Designing a minibinder against a DUF1307 protein

The target is a DUF1307 domain-containing protein from Erysipelotrichaceae. Its site combines strands rich in methionine and aromatic residues with neighbouring helices and loops.

Target sequence: MKKFLAFACAAVLLAGCGSSEPKKETKTCSMEEAGMKMSIKMDAEDDVIKKMEMSYVFPGSMLGGDVSKLKEDDLKTMGDAVLSQLGIKEGEGIAAVFKADGKDLKATINIDLTKADTDILKKQFKMEGNTKNIKLSETVKSGEADGATCK

The starting binder has 69 residues and meets the site mainly through its second helix.

Starting sequence: MNKEKAKELLEKAIEALKAGNFMKAIPYYLAFQAIINIYIIYEDKEEVKEFYEENKELYREYLELLEEQ

In silico complex, binder last:
């Protein structure tokens, strides 16, 4: 067995280094509902989701107001209101940003699943099971079953 | 304020929660909140107060469904 270990060490010098590298993958699932554009970008390592970016575009016609006149302070107030209603404090691995894009309103929610409070993820984002072990492949399948396009 | 659109969006968020589809509820709720905040910013806050009084049971239903999930 010592000869085998010495031979295996020589083989490791040639080939073994790749087996310890995490497999990184990014998927973006998107759909449109009632004129709202929605997407979720998910970054995973070894099929475990580490980060999510949820993006939404609300057409100005749906909102009934002139979004182009919203100032930075107004947009910050909207983001703070969303987080507050979700029971989320800024800096806990979850951030919400509103931005005007012409007459349309864009909202982005960023979630770091490695930092965010597990109870918030389960209660407010309805993530089931172990929030540190949510599988990208299963999430993509579920999104496609609900009518999303994932790439 | 487009009270009818705001109410419709909140109702659709509730419908999505009842169907167990939280991911569909989020955009409807965000659009609802956007209308409310735009109206507060540009319009009379009194109409927003009236909307909440007229629809407070609907809003309570949303919050209860969110808690039950």
């Amino acid at each position: 067995m010592k000869k085998f270990l010495a031979f295996a060490c020589a083989a490791v010098l040639l080939a073994g280094c790749g087996s310890s590298e995490p497999k990184k993958e990014t998927k973006t699932c998107s759909m449109e509902e009632a004129g709202m554009k929605m997407s979720i970008k998910m970054d995973a390592e070894d099929d475990v989701i580490k980060k999510m970016e949820m993006s939404y575009v609300f057409p100005g016609s749906m909102l009934g107001g002139d979004v182009s006149k919203l100032k930075e302070d107004d947009l910050k107030t909207m983001g703070d209101a969303v987080l507050s209603q979700l029971g989320i404090k800024e800096g806990e691995g979850i951030a919400a940003v509103f931005k005007a894009d012409g007459k349309d309103l864009k909202a982005t929610i960023n979630i770091d699943l490695t930092k965010a409070d597990t109870d918030i993820l389960k209660k407010q984002f309805k993530m089931e099971g172990n929030t540190k072990n949510i599988k990208l492949s299963e999430t993509v399948k579920s999104g496609e079953a609900d009518g999303a396009t994932c790439k | 304020m487009n009270k009818e659109k705001a109410k419709e969006l909140l109702e659709k968020a509730i419908e999505a929660l009842k169907a167990g589809n939280f991911m569909k509820a989020i955009p409807y709720y965000l659009a609802f909140q956007a209308i409310i905040n735009i109206y507060i910013i540009y319009e009379d806050k009194e109409e927003v107060k009236e909307f909440y009084e007229e629809n407070k049971e609907l809003y309570r239903e949303y919050l209860e469904l969110l808690e039950e999930q």

Every structure here is computed, and so is every effect on binding; nothing is measured. Each trial makes one mutation in the parent, the best binder so far, and is compared with it.

Does P27->G, in the binder's second helix, send binding up, down or leave it flat? Up, by prediction. The proline rests on target M36, M38 and Y56, whereas glycine only grazes M36, Y56 and F58. Binder M23, however, gains contact with target M31, M38 and S39. Removing the ring may let the helix settle better against the strands. This variant becomes the parent.

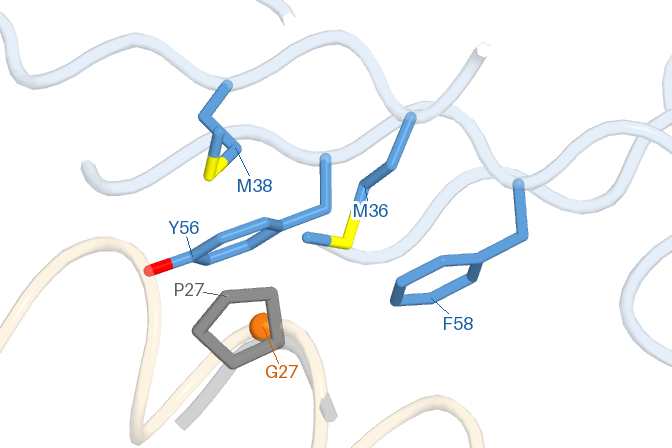
P27->G near target M36, M38, Y56 and F58, with the old side chain gray, the new one orange and target residues blue. Here and below, any dashes link polar atoms that lie close in one sampled model; some don't hold up in repeat predictions, and the text doesn't count them.

What does I26->L, one residue earlier, do to binding? Nothing notable is predicted. Leucine keeps isoleucine's contacts with target M54 and Y56 but loses F125. Binder F22 picks up target F125 and Q124, which may compensate. The parent keeps I26.

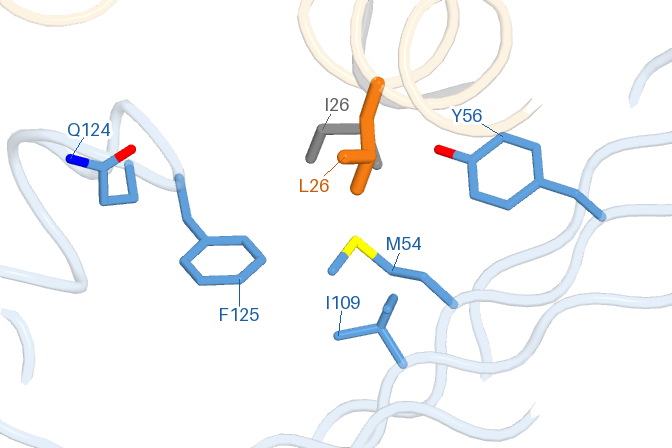
I26->L with target M54, Y56 and F125.

What follows for target engagement from N21->D, in the loop before that helix? Probably no change. Asparagine only brushes target M31 and D146, and aspartate has no lasting contact, so the added charge seems to matter little. The parent stands.

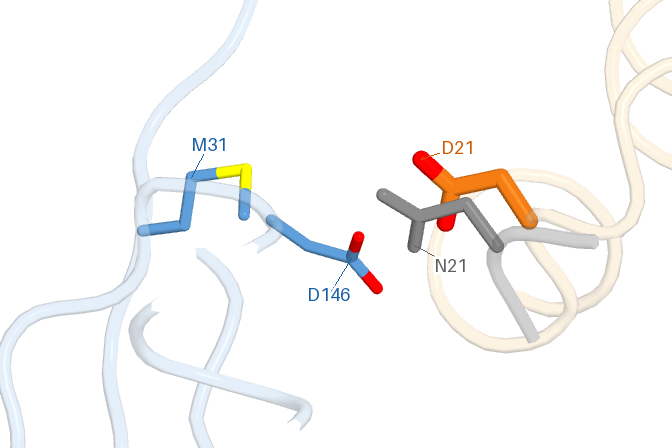
N21->D with target M31 and D146.

Is binding up, down or flat with A34->P, midway along the second helix? Sharply down in the model. Alanine lies lightly against target L63, M78, F98 and L105, and proline presses on M78 and L105. But proline cannot donate the backbone hydrogen bond a helix needs, and it may distort this central stretch. The mutation is dropped.

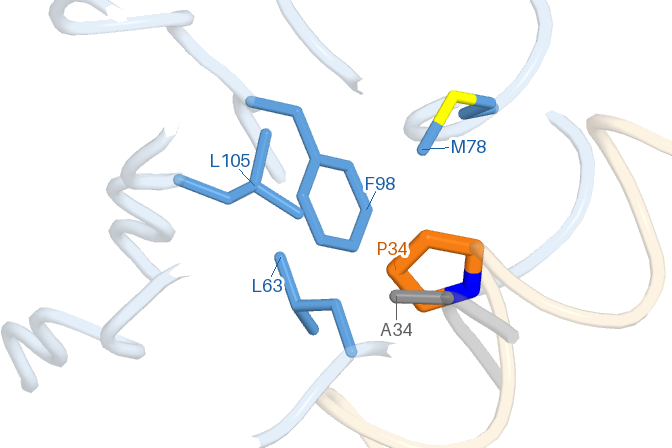
A34->P among target L63, M78, F98 and L105.

What does E68->L, in the binder's tail, do to binding? Predicted binding holds steady. Glutamate hardly reaches target K126, while leucine lies against target L86 and Q124. Binder L66 loses its backbone hydrogen bond to K126, perhaps cancelling the gain. The parent keeps E68.

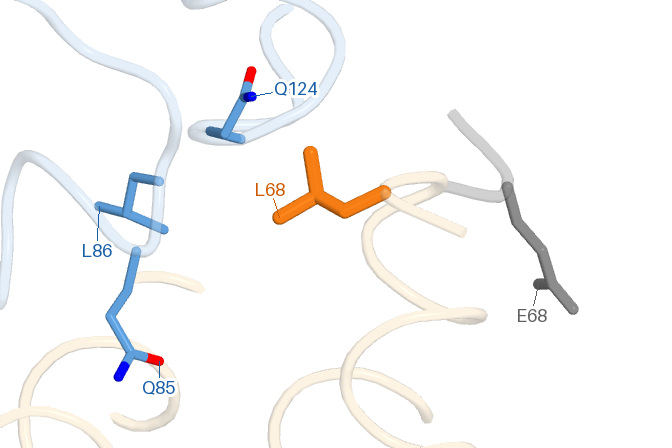
E68->L with target Q85, L86 and Q124, the old binder laid onto the new pose.

What consequence should we expect from I26->Q? Probably no change in engagement. Glutamine gives up isoleucine's contacts with target M54 and F125 but stays against Y56 and hydrogen-bonds to it. Binder F22 again takes up F125. A polar side chain appears tolerable here, though it is not adopted.

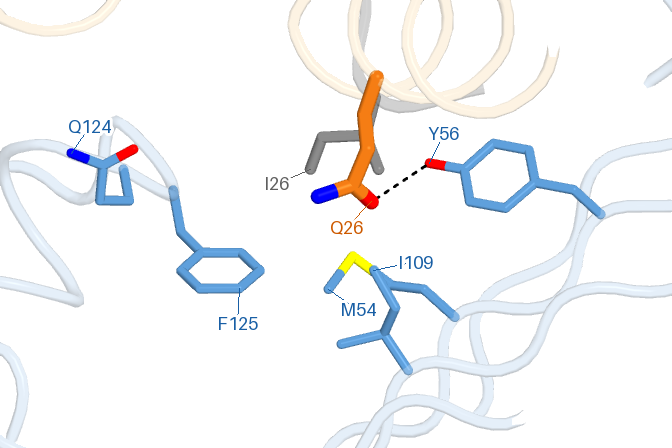
I26->Q with target M54, Y56 and F125.

Up, down or flat for Y59->W, in the binder's third helix? Flat, as computed. In the parent, tyrosine makes only glancing contact with target Q85, and tryptophan finds no consistent partner. The larger ring seems to have nothing to bury itself against, and Y59 stays.

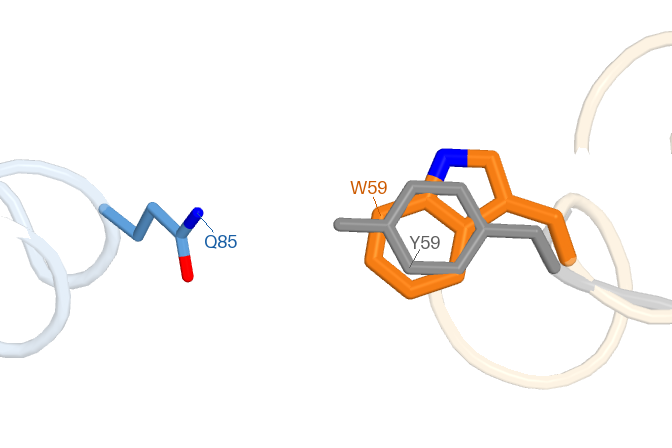
Y59->W near target Q85.

What does Y42->F, late in the second helix, do to binding? The model shows no real difference. Tyrosine skims target D66, K69 and L70, while phenylalanine sits more firmly on K69 and L70. The hydroxyl looks dispensable, but removing it earns nothing, so the parent is unchanged.

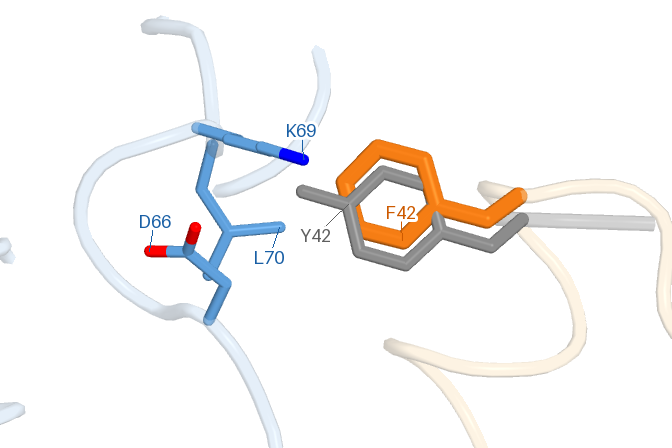
Y42->F with target D66, K69 and L70.

How is engagement likely to respond to I26->V? Probably not at all. The shorter valine still meets target M54 and Y56, and once more F125 passes to binder F22. That neighbour may be why small changes here cost so little. Isoleucine stays.

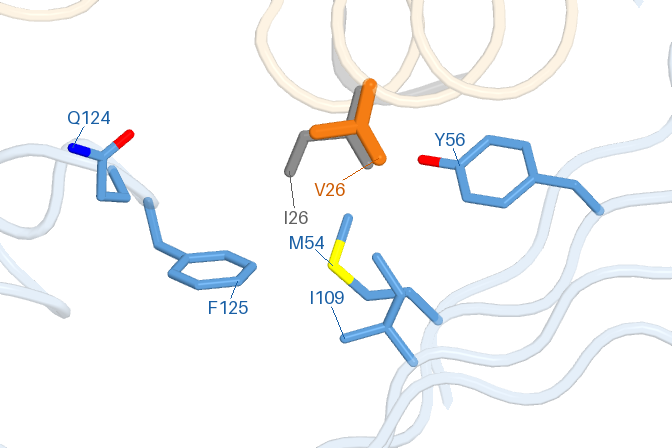
I26->V with target M54, Y56 and F125.

Does G27->R move binding up, down or neither? Far down, according to the prediction. Glycine sits close to target M36, Y56 and F58, but with arginine the complex cannot be placed reliably, so no new contacts can be described. Since glycine also outdoes proline, the likely reading is that this hydrophobic spot has little room, least of all for a long, charged side chain. G27 stays.

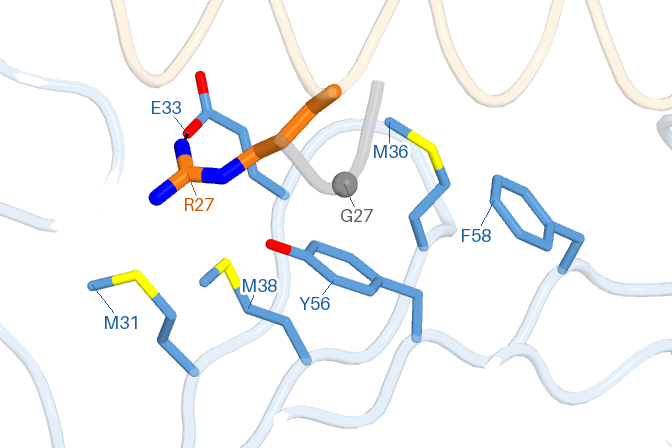
G27->R with target M36, M38, Y56 and F58.

What does E68->R do to binding? Nothing notable is expected. Where glutamate hardly touches target K126, arginine forms a hydrogen bond to it through the binder's backbone, which needs no particular side chain. With acidic, hydrophobic and basic residues faring alike, this position seems permissive. The parent stands.

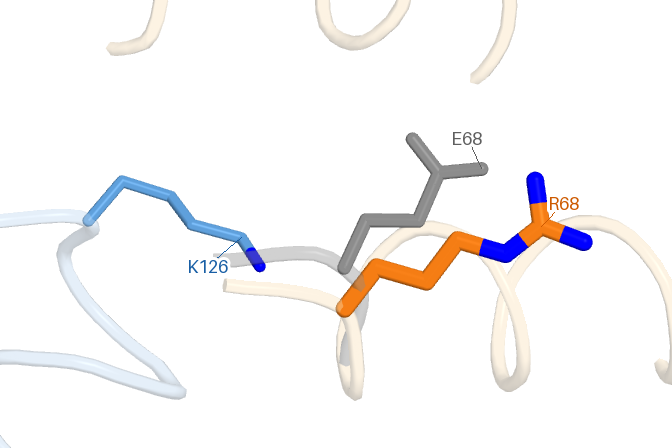
E68->R beside target K126.

What is the likely consequence of Q33->L, in the middle of the second helix? Probably stronger engagement. Glutamine hydrogen-bonds to target Q85, whereas leucine nestles against V82 and Q85, and binder N37 takes over the hydrogen bond. Binder I38 also gains target M78, and binder L66 gains target K123, although binder L30 loses V82. Leucine plausibly suits this partly hydrophobic helix face while leaving Q85 a polar partner. This variant is the new parent.

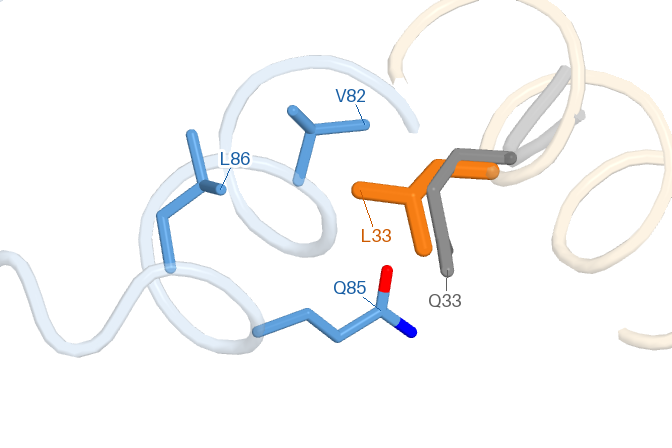
Q33->L with target V82, Q85 and L86.

Is binding up, down or flat after K5->P, in the binder's first helix? Flat, the model says. Lysine brushes target S61, M62 and G64, and proline rests on G64. Proline is generally easier to accept near the start of a helix than in its middle, which may explain the contrast with binder position 34. The parent keeps K5.

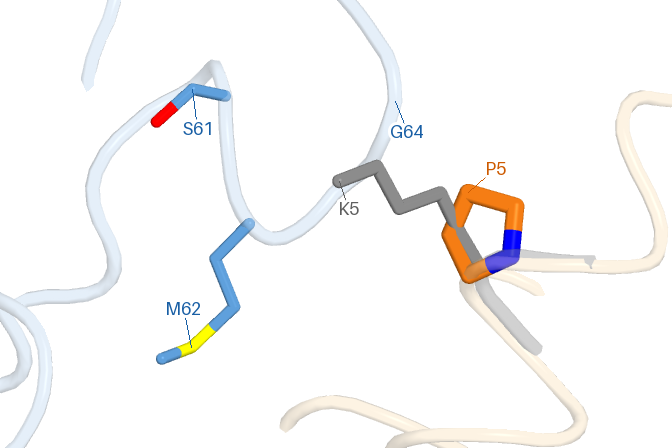
K5->P with target S61, M62 and G64.

What does I26->W do to binding? It is predicted to weaken it. Tryptophan keeps target M54 and F125, adds L86 and hydrogen-bonds to the backbone of Q124, but leaves Y56. Binder Y29 loses L86, and the N37 bond to target Q85 and the L66 contact with target K123 disappear. All the smaller residues tried here keep Y56 and fare alike, suggesting that the bulky ring disturbs the fit. It is not kept.

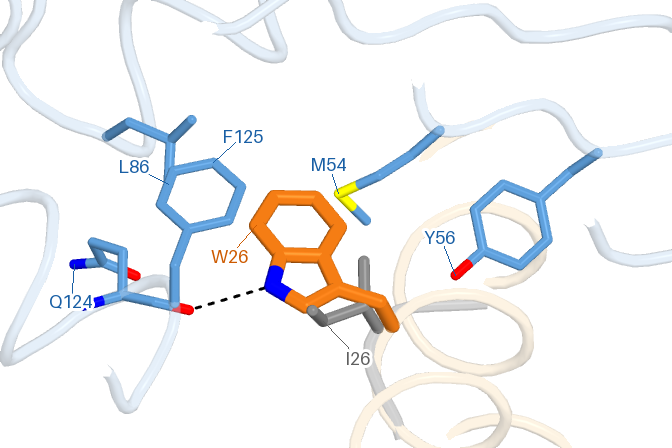
I26->W with target M54, Y56, L86, Q124 and F125.

What should K24->Y, early in the second helix, mean for engagement? Probably no change. Both side chains lie across target M31, E33 and M38, but tyrosine forfeits lysine's salt bridge with E33. Either the ring's packing makes up for it or the bridge contributes little. K24 stays.

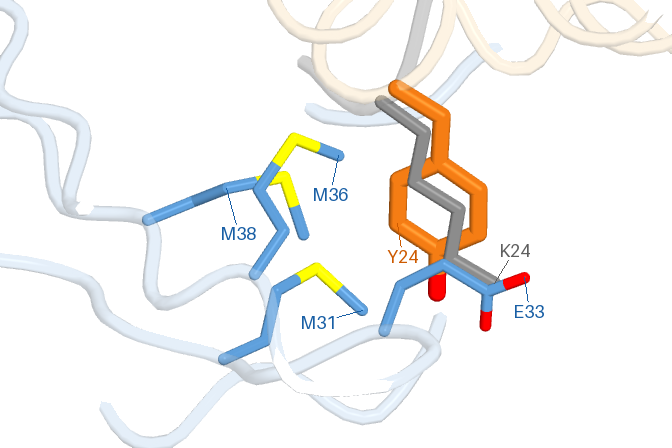
K24->Y with target M31, E33 and M38.

Up, down or flat for N2->Y, near the binder's N-terminus? Steeply down in the prediction. Asparagine just grazes target G64, while tyrosine lies on G64 and G65. Binder K5 gains G64, and binder I38 loses target M78. These modest shifts do not account for so large a fall. The mutation is dropped.

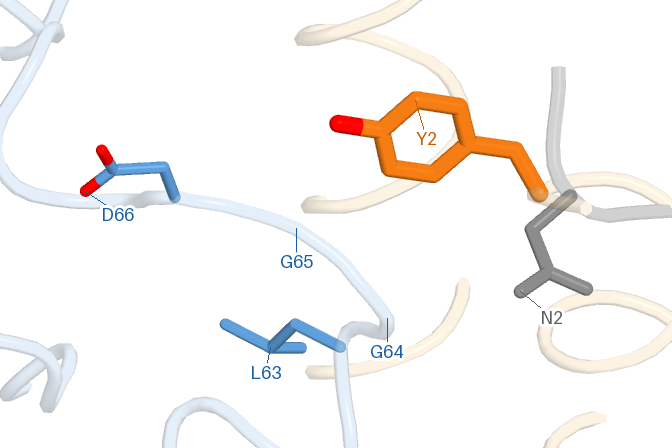
N2->Y with target L63, G64, G65 and D66.

The best design overall carries P27->G and Q33->L. Its predicted binding is far better than that of the start, and its interface is modelled with confidence.

Final sequence: MNKEKAKELLEKAIEALKAGNFMKAIGYYLAFLAIINIYIIYEDKEEVKEFYEENKELYREYLELLEEQ

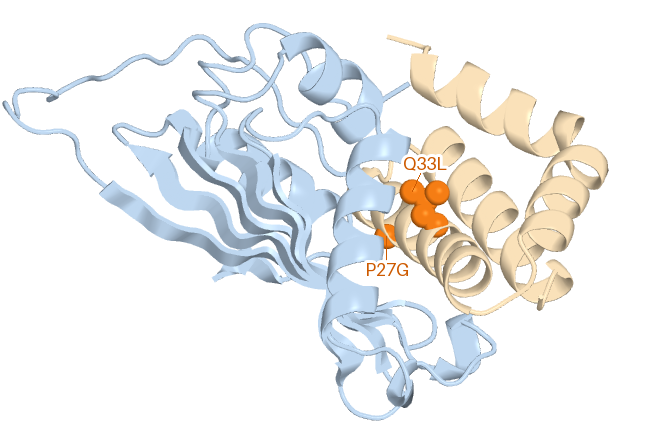
The final complex, with the target pale blue, the binder pale orange and the side chains that differ from the start as orange spheres.

So what does this target want? The predictions favor a helix with a largely hydrophobic face. Against the target's strands, binder M23 covers M31, M38 and I40, while binder L30 and A31 meet F58. Binder position 27 does best as glycine, and position 26 suits a medium-sized side chain that stays against target Y56. Against the target's helices, the predictions favor leucine at binder position 33, on V82 and Q85, with binder N37 hydrogen-bonding to Q85 and binder I35 and I38 covering L63 and M78. At the edges, binder K24 and Y28 pair with target E33, and binder L66 to E68 hold target K123 and K126, though the substitutions tried at 24 and 68 make little difference.

The predictions disfavor arginine or proline at binder position 27, proline at 34, tryptophan at 26 and, for unclear reasons, tyrosine at 2. Extra contacts at the mutated residue are not enough: both modelled gains come with new contacts made by other binder residues.